The target, an O-linked GlcNAc transferase from Brachyspira (possibly a single domain of it): MISEENKYFYSALSNIQNKKYDEAIGDLLKVIEIDNDNLDAYHNLARVYYEIKDYDKAIETYNKSIEIYPHDSDTYYYRAEVYMAKKDYDKAIEDLEKAIVKNKAYSDAYYLMSVAYRKKRNIKKLLNI

The starting binder, a nanobody of 126 residues: QVQLVESGGGLVQAGDSLRLSCAASGRSSNAVAMGWFRQALGKEREFVAVIELESDSTYYTDSVKGRFTISRDNAKNTVYLQMNSLKPEDTAVYYCARIEMVRLSSGTYQLKDFYWGQGTQVTVSS

The two are predicted to dock like this:
């Protein structure tokens, strides 16, 4: 049986590539409407929200992905990137620790966590604490 | 660099058939799909058809269902678009695409890169 959502999914990928982000969001929401557990759609939608700097919607979208499948180390890594962009370094470190627990060889997660700790240290220096 | 070379475009009359070909150079473990997109004059590039390289599953935009067929050769480095019952509204530059995705640990796909060919013109006169 031909899956109706995949035409919207591939349309969304084309729109992402062409930086037609509003159209990509519309397409990905149609995929989710058809299959509300579609992890491909949630992950690409969250990346689009991140690209347009709607960090609250990016976090909300990653939260839904985690609700569906809580064991994906990459989802925690990408949500941490959003927290980094929001300068919420404590929440970023929390997610990076979860990513590392699920994948102890996750070199990008270790690197981003070192960046987060450095950012926290610089904030403490500025506040003289 | 990935190179995609399209061929098979031309000028035809409504109701005619054309077969487009796209030869891809280089293979990548990240390539999950190849497909065809089109851009009519004054319009944005739109999805036409895609074939998934692992499953051979095919998907089409509604306006071409039943008229167009995407396929590939056994080596999986050439993709074809058989276009039957062509209509004037099918007139466009047709672009081959190679879609590369990262496979996350859940099995989820996230877009990595999207490679385009240079395009081949299809013109359907009434």
């Amino acid at each position: 049986m031909i899956s109706e959502e995949n035409k919207y999914f591939y349309s969304a990928l084309s729109n992402i590539q062409n930086k037609k982000y509003d159209e990509a969001i519309g397409d990905l929401l149609k995929v989710i409407e058809i299959d509300n557990d579609n992890l491909d759609a949630y992950h690409n939608l969250a990346r689009v929200y991140y690209e347009i700097k709607d960090y609250d919607k990016a976090i909300e979208t990653y939260n839904k992905s985690i609700e569906i499948y809580p064991h994906d180390s990459d989802t925690y890594y990408y949500r941490a990137e959003v927290y980094m962009a929001k300068k919420d370094y404590d929440k970023a470190i929390e997610d990076l620790e979860k990513a590392i627990v699920k994948n102890k060889a996750y070199s990008d997660a270790y690197y981003l966590m070192s960046v987060a700790y450095r950012k926290k240290r610089n904030i403490k220096k500025l506040l003289n604490i | 660099q990935v190179q995609l070379v399209e061929s098979g475009g031309g000028l035809v009359q409504a109701g005619d058939s054309l077969r487009l070909s796209c030869a891809a150079s280089g293979r990548s473990s990240n390539a999950v799909a190849m497909g065809w997109f089109r851009q009519a004059l004054g319009k944005e590039r739109e999805f036409v058809a895609v074939i998934e390289l692992e499953s051979d599953s095919t998907y089409y935009t509604d306006s071409v269902k039943g008229r167009f067929t995407i396929s590939r050769d056994n080596a999986k480095n050439t993709v074809y678009l058989q276009m039957n019952s062509l209509k004037p509204e099918d007139t466009a530059v047709y672009y081959c695409a190679r879609i590369e995705m990262v496979r996350l640990s859940s099995g989820t796909y996230q877009l990595k890169d999207f490679y385009w060919g240079q395009g081949t013109q299809v013109t359907v006169s009434s």

Residues are numbered sequentially along each chain, not by an antibody scheme. The site was mostly helical. The binder's framework and CDR2 met the target around N6, Y10 and S14, while CDR3 reached from the target's L13 and Q17, across D40, H43 and N44, to D72, D74 and Y78. All structures and binding effects here were computed, and however plausible, none was measured. Each variant was built on the best design so far, called the baseline.

The first variant combined L111N and F114L in CDR3. L111 had rested against the target's L13 and I16, and F114 against its L13, S14 and Q17. Binding under these changes was predicted to be impaired. The binder could no longer be placed reliably. A polar asparagine probably suited the hydrophobic patch poorly, though the smaller residue at 114 may have contributed.

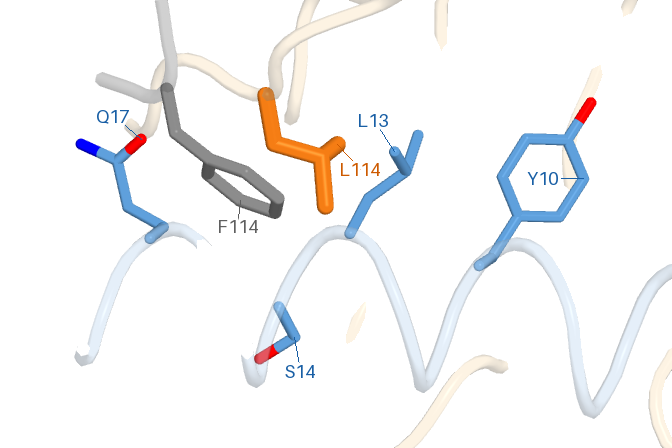
F114L beside target Y10, L13, S14 and Q17, with the old side chain gray, the new one orange and target residues blue. Throughout, dashed lines are the polar contacts of just the one model drawn; the text follows the consensus of the predictions, so the two can differ.

Next came T108M and L111I. T108 had lain against the target's L39, D40 and H43, and L111 against its L13 and I16. Put simply, the pair made the modelled binder stick less tightly. Its position on the target became uncertain. Isoleucine is as hydrophobic as leucine but branches nearer the backbone, so shape may have mattered, as may methionine's extra length.

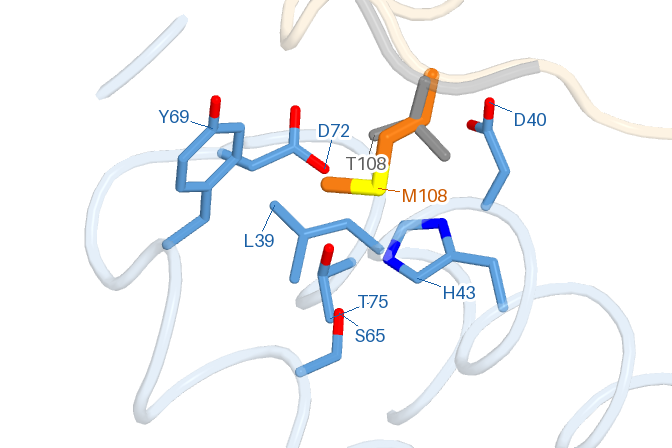
T108M with target L39, D40, H43 and Y69.

V50I and E52F altered CDR2, where both old residues touched the target's Y10 and E52 hydrogen-bonded to it. The prediction was that they strongly disfavored complex formation. No dependable arrangement emerged. Phenylalanine cannot make that hydrogen bond, and isoleucine may have crowded the target's ring.

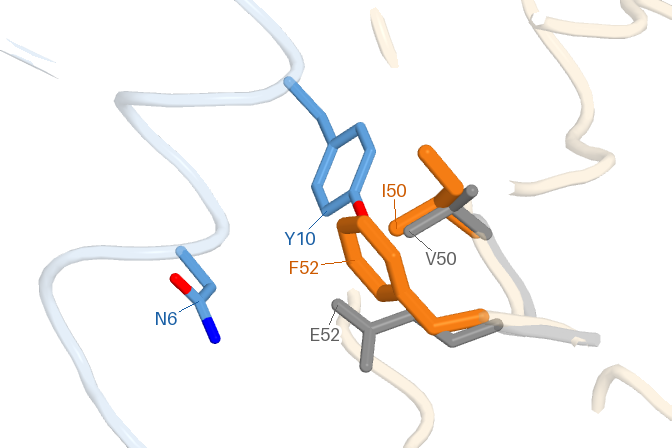
E52F and V50I, laid onto the earlier design's pose, near target N6 and Y10.

Another variant paired E52Y with Y109L in CDR3. E52 had bonded to the target's Y10, while Y109 had used its backbone to bond to the target's D40 and N44. Predicted binding was greatly improved, and this became the baseline. Both positions kept their hydrogen bonds. The binder's F37 gained contact with target Y10, its F47 with N6, and its D62 bonded to S3. The binder's E44 no longer lay against target K20 or near the like-charged E23, and its Y59 lost a bond to N6. Tyrosine offers the hydroxyl that phenylalanine lacks, which may explain the contrast at 52, but neither was tested alone.

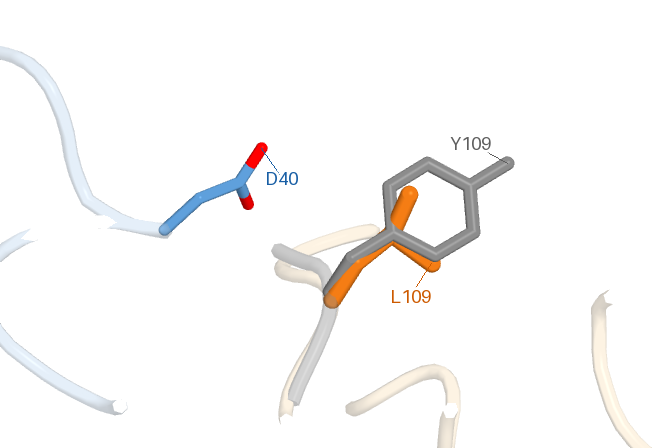
Y109L beside target D40.

S29D in CDR1 and V102L in CDR3 replaced residues with no steady hold on the target. In the model, they made the binder stick more tightly, and both were carried forward. D29 stayed clear of the target, and L102 just grazed the target's Y78. So small a contact does not readily explain the gain.

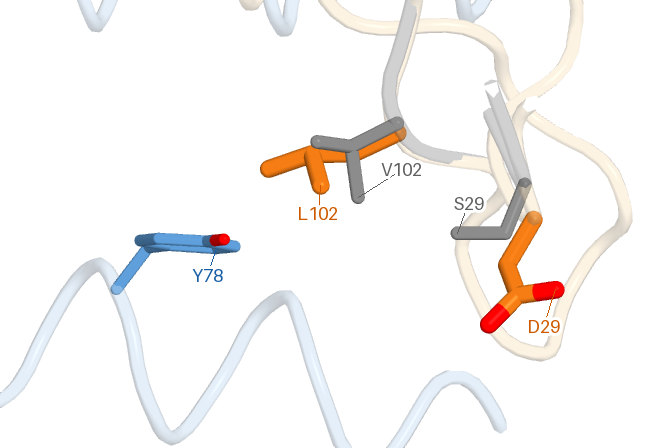
V102L and S29D, with target Y78.

D56G in CDR2 came with Q110I in CDR3. D56 had made no lasting contact, whereas Q110 had leaned on the target's R47 and Y78. The pair was predicted to favor complex formation and joined the baseline. I110 kept those neighbors and added the target's H43 and N44, while G56 stayed out of contact. A branched hydrophobic side chain plausibly filled this spot better, although the glycine could also have helped by relaxing its loop.

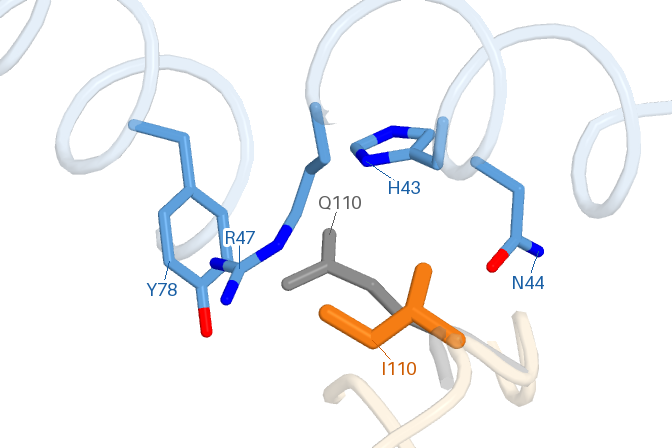
Q110I among target H43, N44, R47 and Y78.

G107R and T108P changed neighbors in CDR3. G107 had brushed the target's D40, and T108 had rested on its L39 and H43. Computed binding was severely impaired, and the baseline stayed. The model found no convincing fit. Glycine permits unusual backbone angles and proline restricts them, so either change could have distorted the loop.

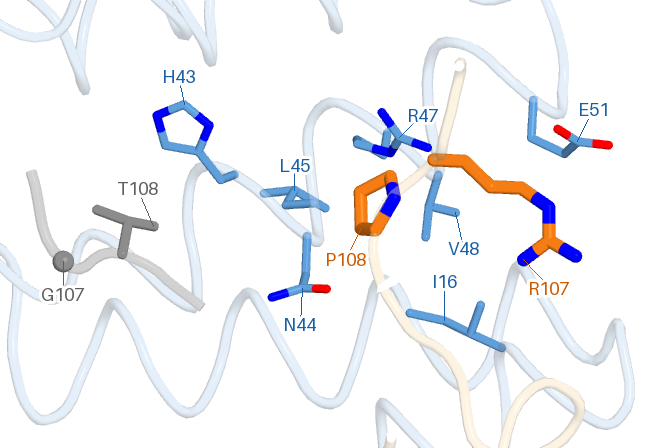
T108P and G107R, laid onto the earlier design's pose, near target H43, N44 and R47.

L102M and S105N followed. L102 had grazed the target's Y78, and S105 had bonded to its D72 and, through the backbone, D74. The binder was expected to stick about as before, so neither change was kept. M102 still grazed Y78. N105 retained the backbone bond but exchanged the target's D72 for S73, and the binder's I110 lost touch with target N44. One small polar side chain apparently could stand in for another.

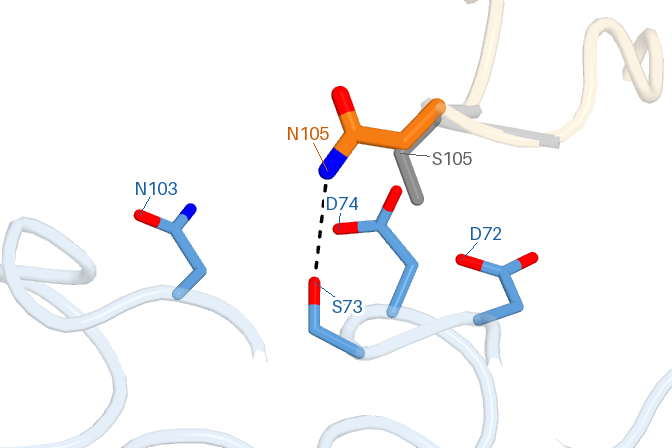
S105N beside target D72, S73 and D74.

L104Y and S106W put aromatic rings into CDR3. L104 had sat against the target's H43, D74 and Y78, while S106 had touched its Y69 and bonded to D72. In the prediction, these changes heavily disfavored complex formation. Y104 kept the same neighbors. W106 still touched D72 but lost that bond and the Y69 contact, bonding instead to the backbone of target H71. The binder's I110 left target Y78, though its Y60 gained a backbone bond to S3. The extra bulk probably disturbed a close fit.

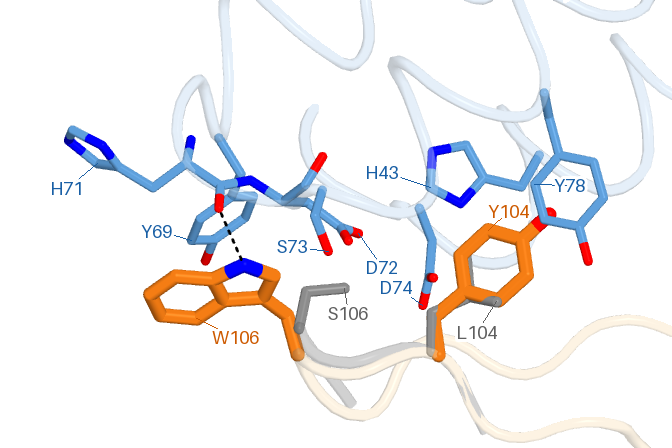
L104Y and S106W with target H43, Y69, H71, D72, D74 and Y78.

V50M and L111M replaced the valine on the target's Y10 and the leucine on its L13 and I16. Modelled binding was sharply impaired. Yet both methionines kept the old contacts, and the binder's I99 gained one with target L13. The contacts do not explain the loss, though flexible methionine may have fitted less snugly.

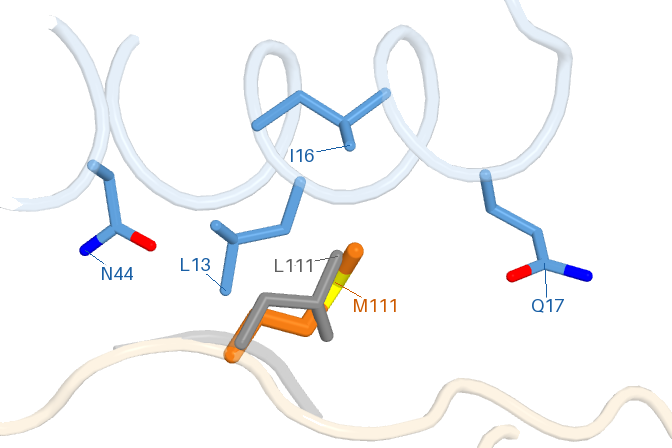
L111M with target L13, I16, Q17 and N44.

Y59G in CDR2 was combined with F114M. Y59 had lain on the target's N6, and F114 on its L13, S14 and Q17. The modelled binder stuck much as before, and the baseline was retained. G59 scarcely reached N6, and M114 lost S14 while keeping its backbone bond to Q17. The binder's Y60 and W116 gained bonds to target S3 and Q17, respectively, perhaps in compensation. Neither ring seemed essential.

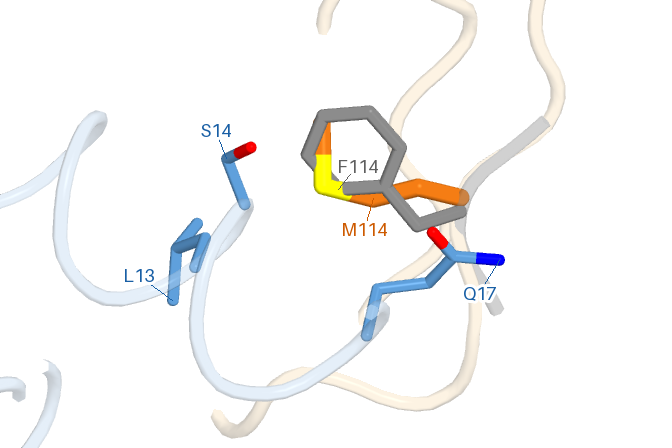
F114M beside target L13, S14 and Q17.

L104Y was then tried with L111S, replacing the leucine on the target's H43, D74 and Y78 and the one on its L13 and I16. Complex formation was predicted to be strongly disfavored. No trustworthy placement was found. Serine would cover little of the hydrophobic patch, but L104Y had already appeared in a poor variant, so either could be responsible.

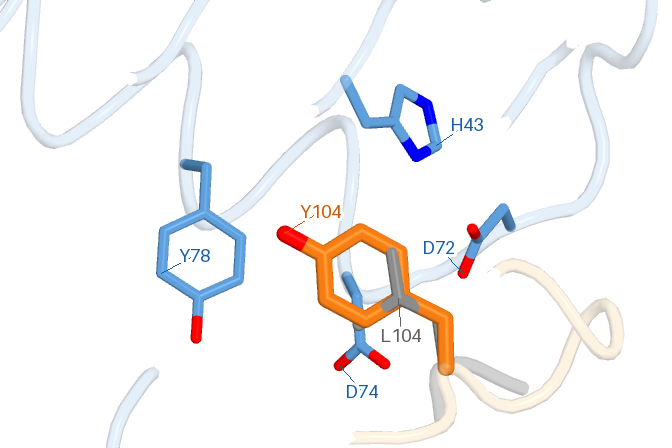
L104Y with target H43, D72, D74 and Y78.

L104K and S105K brought positive charge to the binder where L104 had touched the target's D74 and Y78, and S105 had bonded to its D72 and D74. Predicted binding was greatly impaired. The binder had no well-defined position. Lysines might seem natural partners for aspartates, but their length and the cost of burying charge probably outweighed any attraction.

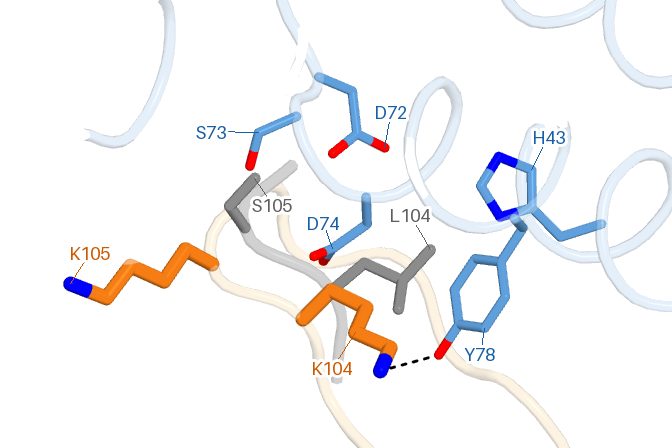
L104K and S105K near target H43, D72, D74 and Y78.

I99V and L109F were both in CDR3. I99 had pressed on the target's Y10, and the backbone of L109 had bonded to its D40 and N44. Put simply, the binder was expected to stick far less tightly. How it would sit was unclear. Valine may have left a gap beside Y10. Ring size at 109 is a less obvious cause, since the starting design accommodated tyrosine there.

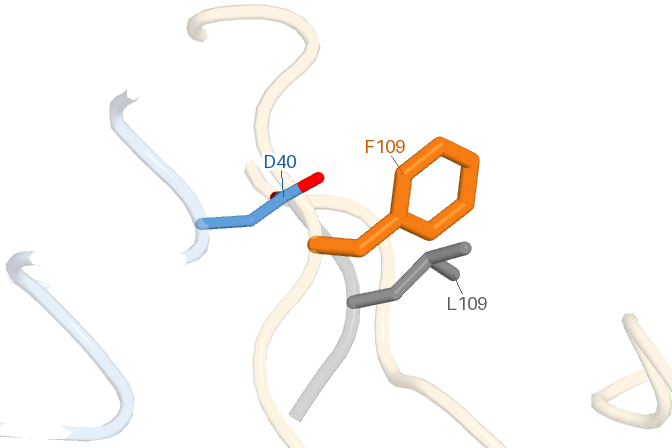
L109F beside target D40.

L109S and I110T made adjacent binder residues small and polar. L109 had supplied backbone bonds to the target's D40 and N44, and I110 had covered its H43, N44, R47 and Y78. The calculations suggested that complex formation was heavily disfavored. They gave no firm binding arrangement. Threonine would offer less hydrophobic surface, and serine may have supported the loop less well.

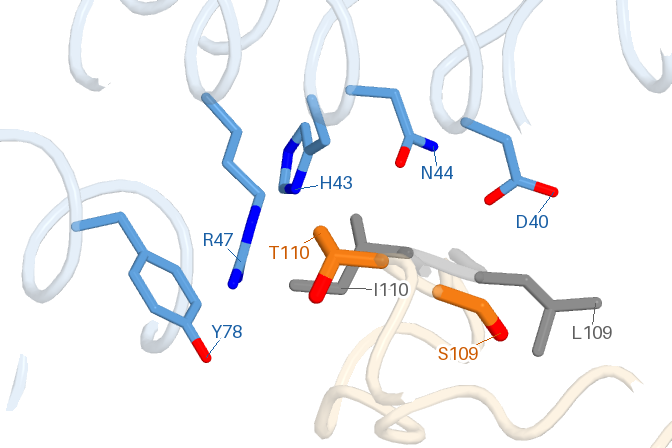
I110T and L109S with target D40, H43, N44, R47 and Y78.

L109Y and I110Q returned those same positions, with their hold on the target from D40 to R47 and at Y78, to the starting residues. Binding was predicted to be impaired. Y109 kept the backbone bonds, but Q110 lost the target's H43 and N44, while the binder's S105 gained a bond to the backbone of target S73. This supported the value of L109 and I110 as a pair, without separating their contributions.

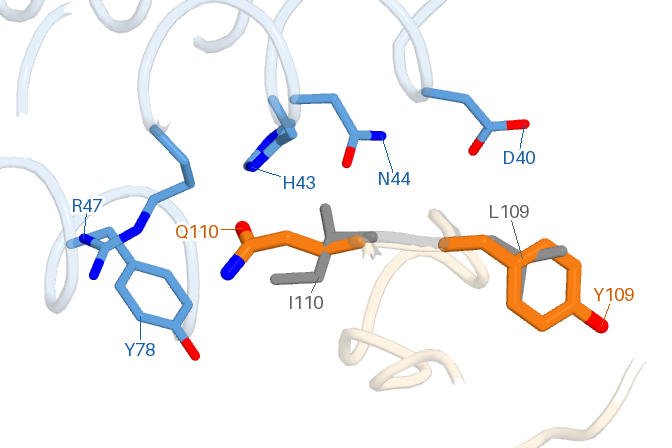
I110Q and L109Y with target D40, H43, N44, R47 and Y78.

The best design overall carried S29D, E52Y, D56G, V102L, Y109L and Q110I. It was predicted to bind far better than the start, with a confidently modelled interface.

Its sequence: QVQLVESGGGLVQAGDSLRLSCAASGRSDNAVAMGWFRQALGKEREFVAVIYLESGSTYYTDSVKGRFTISRDNAKNTVYLQMNSLKPEDTAVYYCARIEMLRLSSGTLILKDFYWGQGTQVTVSS

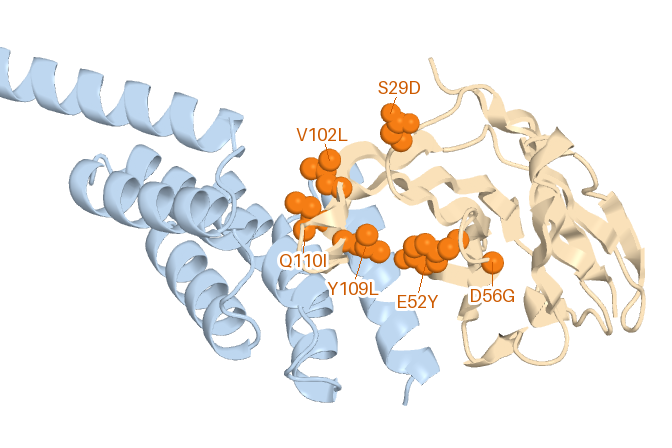
The whole final complex, with the target pale blue, the binder pale orange and side chains that differ from the start as orange spheres.

The predictions favor a binder that surrounds the target's Y10 with hydrophobic residues (F37, F47, V50 and I99) and offers it a hydrogen bond, here from Y52. In CDR3 they favor leucine at 111 against the target's L13 and I16, leucine at 104 against H43, D74 and Y78, and leucine at 109 with isoleucine at 110, the latter spanning H43 to R47 and Y78. The backbone of binder residues 109 and 111 should stay able to bond with the target around D40 and N44. Near the target's D72 and D74, small polar side chains at 105 and 106 are preferred, whereas 59 and 114 appear more forgiving.

The predictions argue against bulky or positively charged replacements from binder positions 104 to 107, methionine or proline at 108, small polar residues at 109 to 111, and even conservative hydrophobic swaps at 50, 99 and 111. Because every change was made with a partner, these preferences remain inferences about individual positions.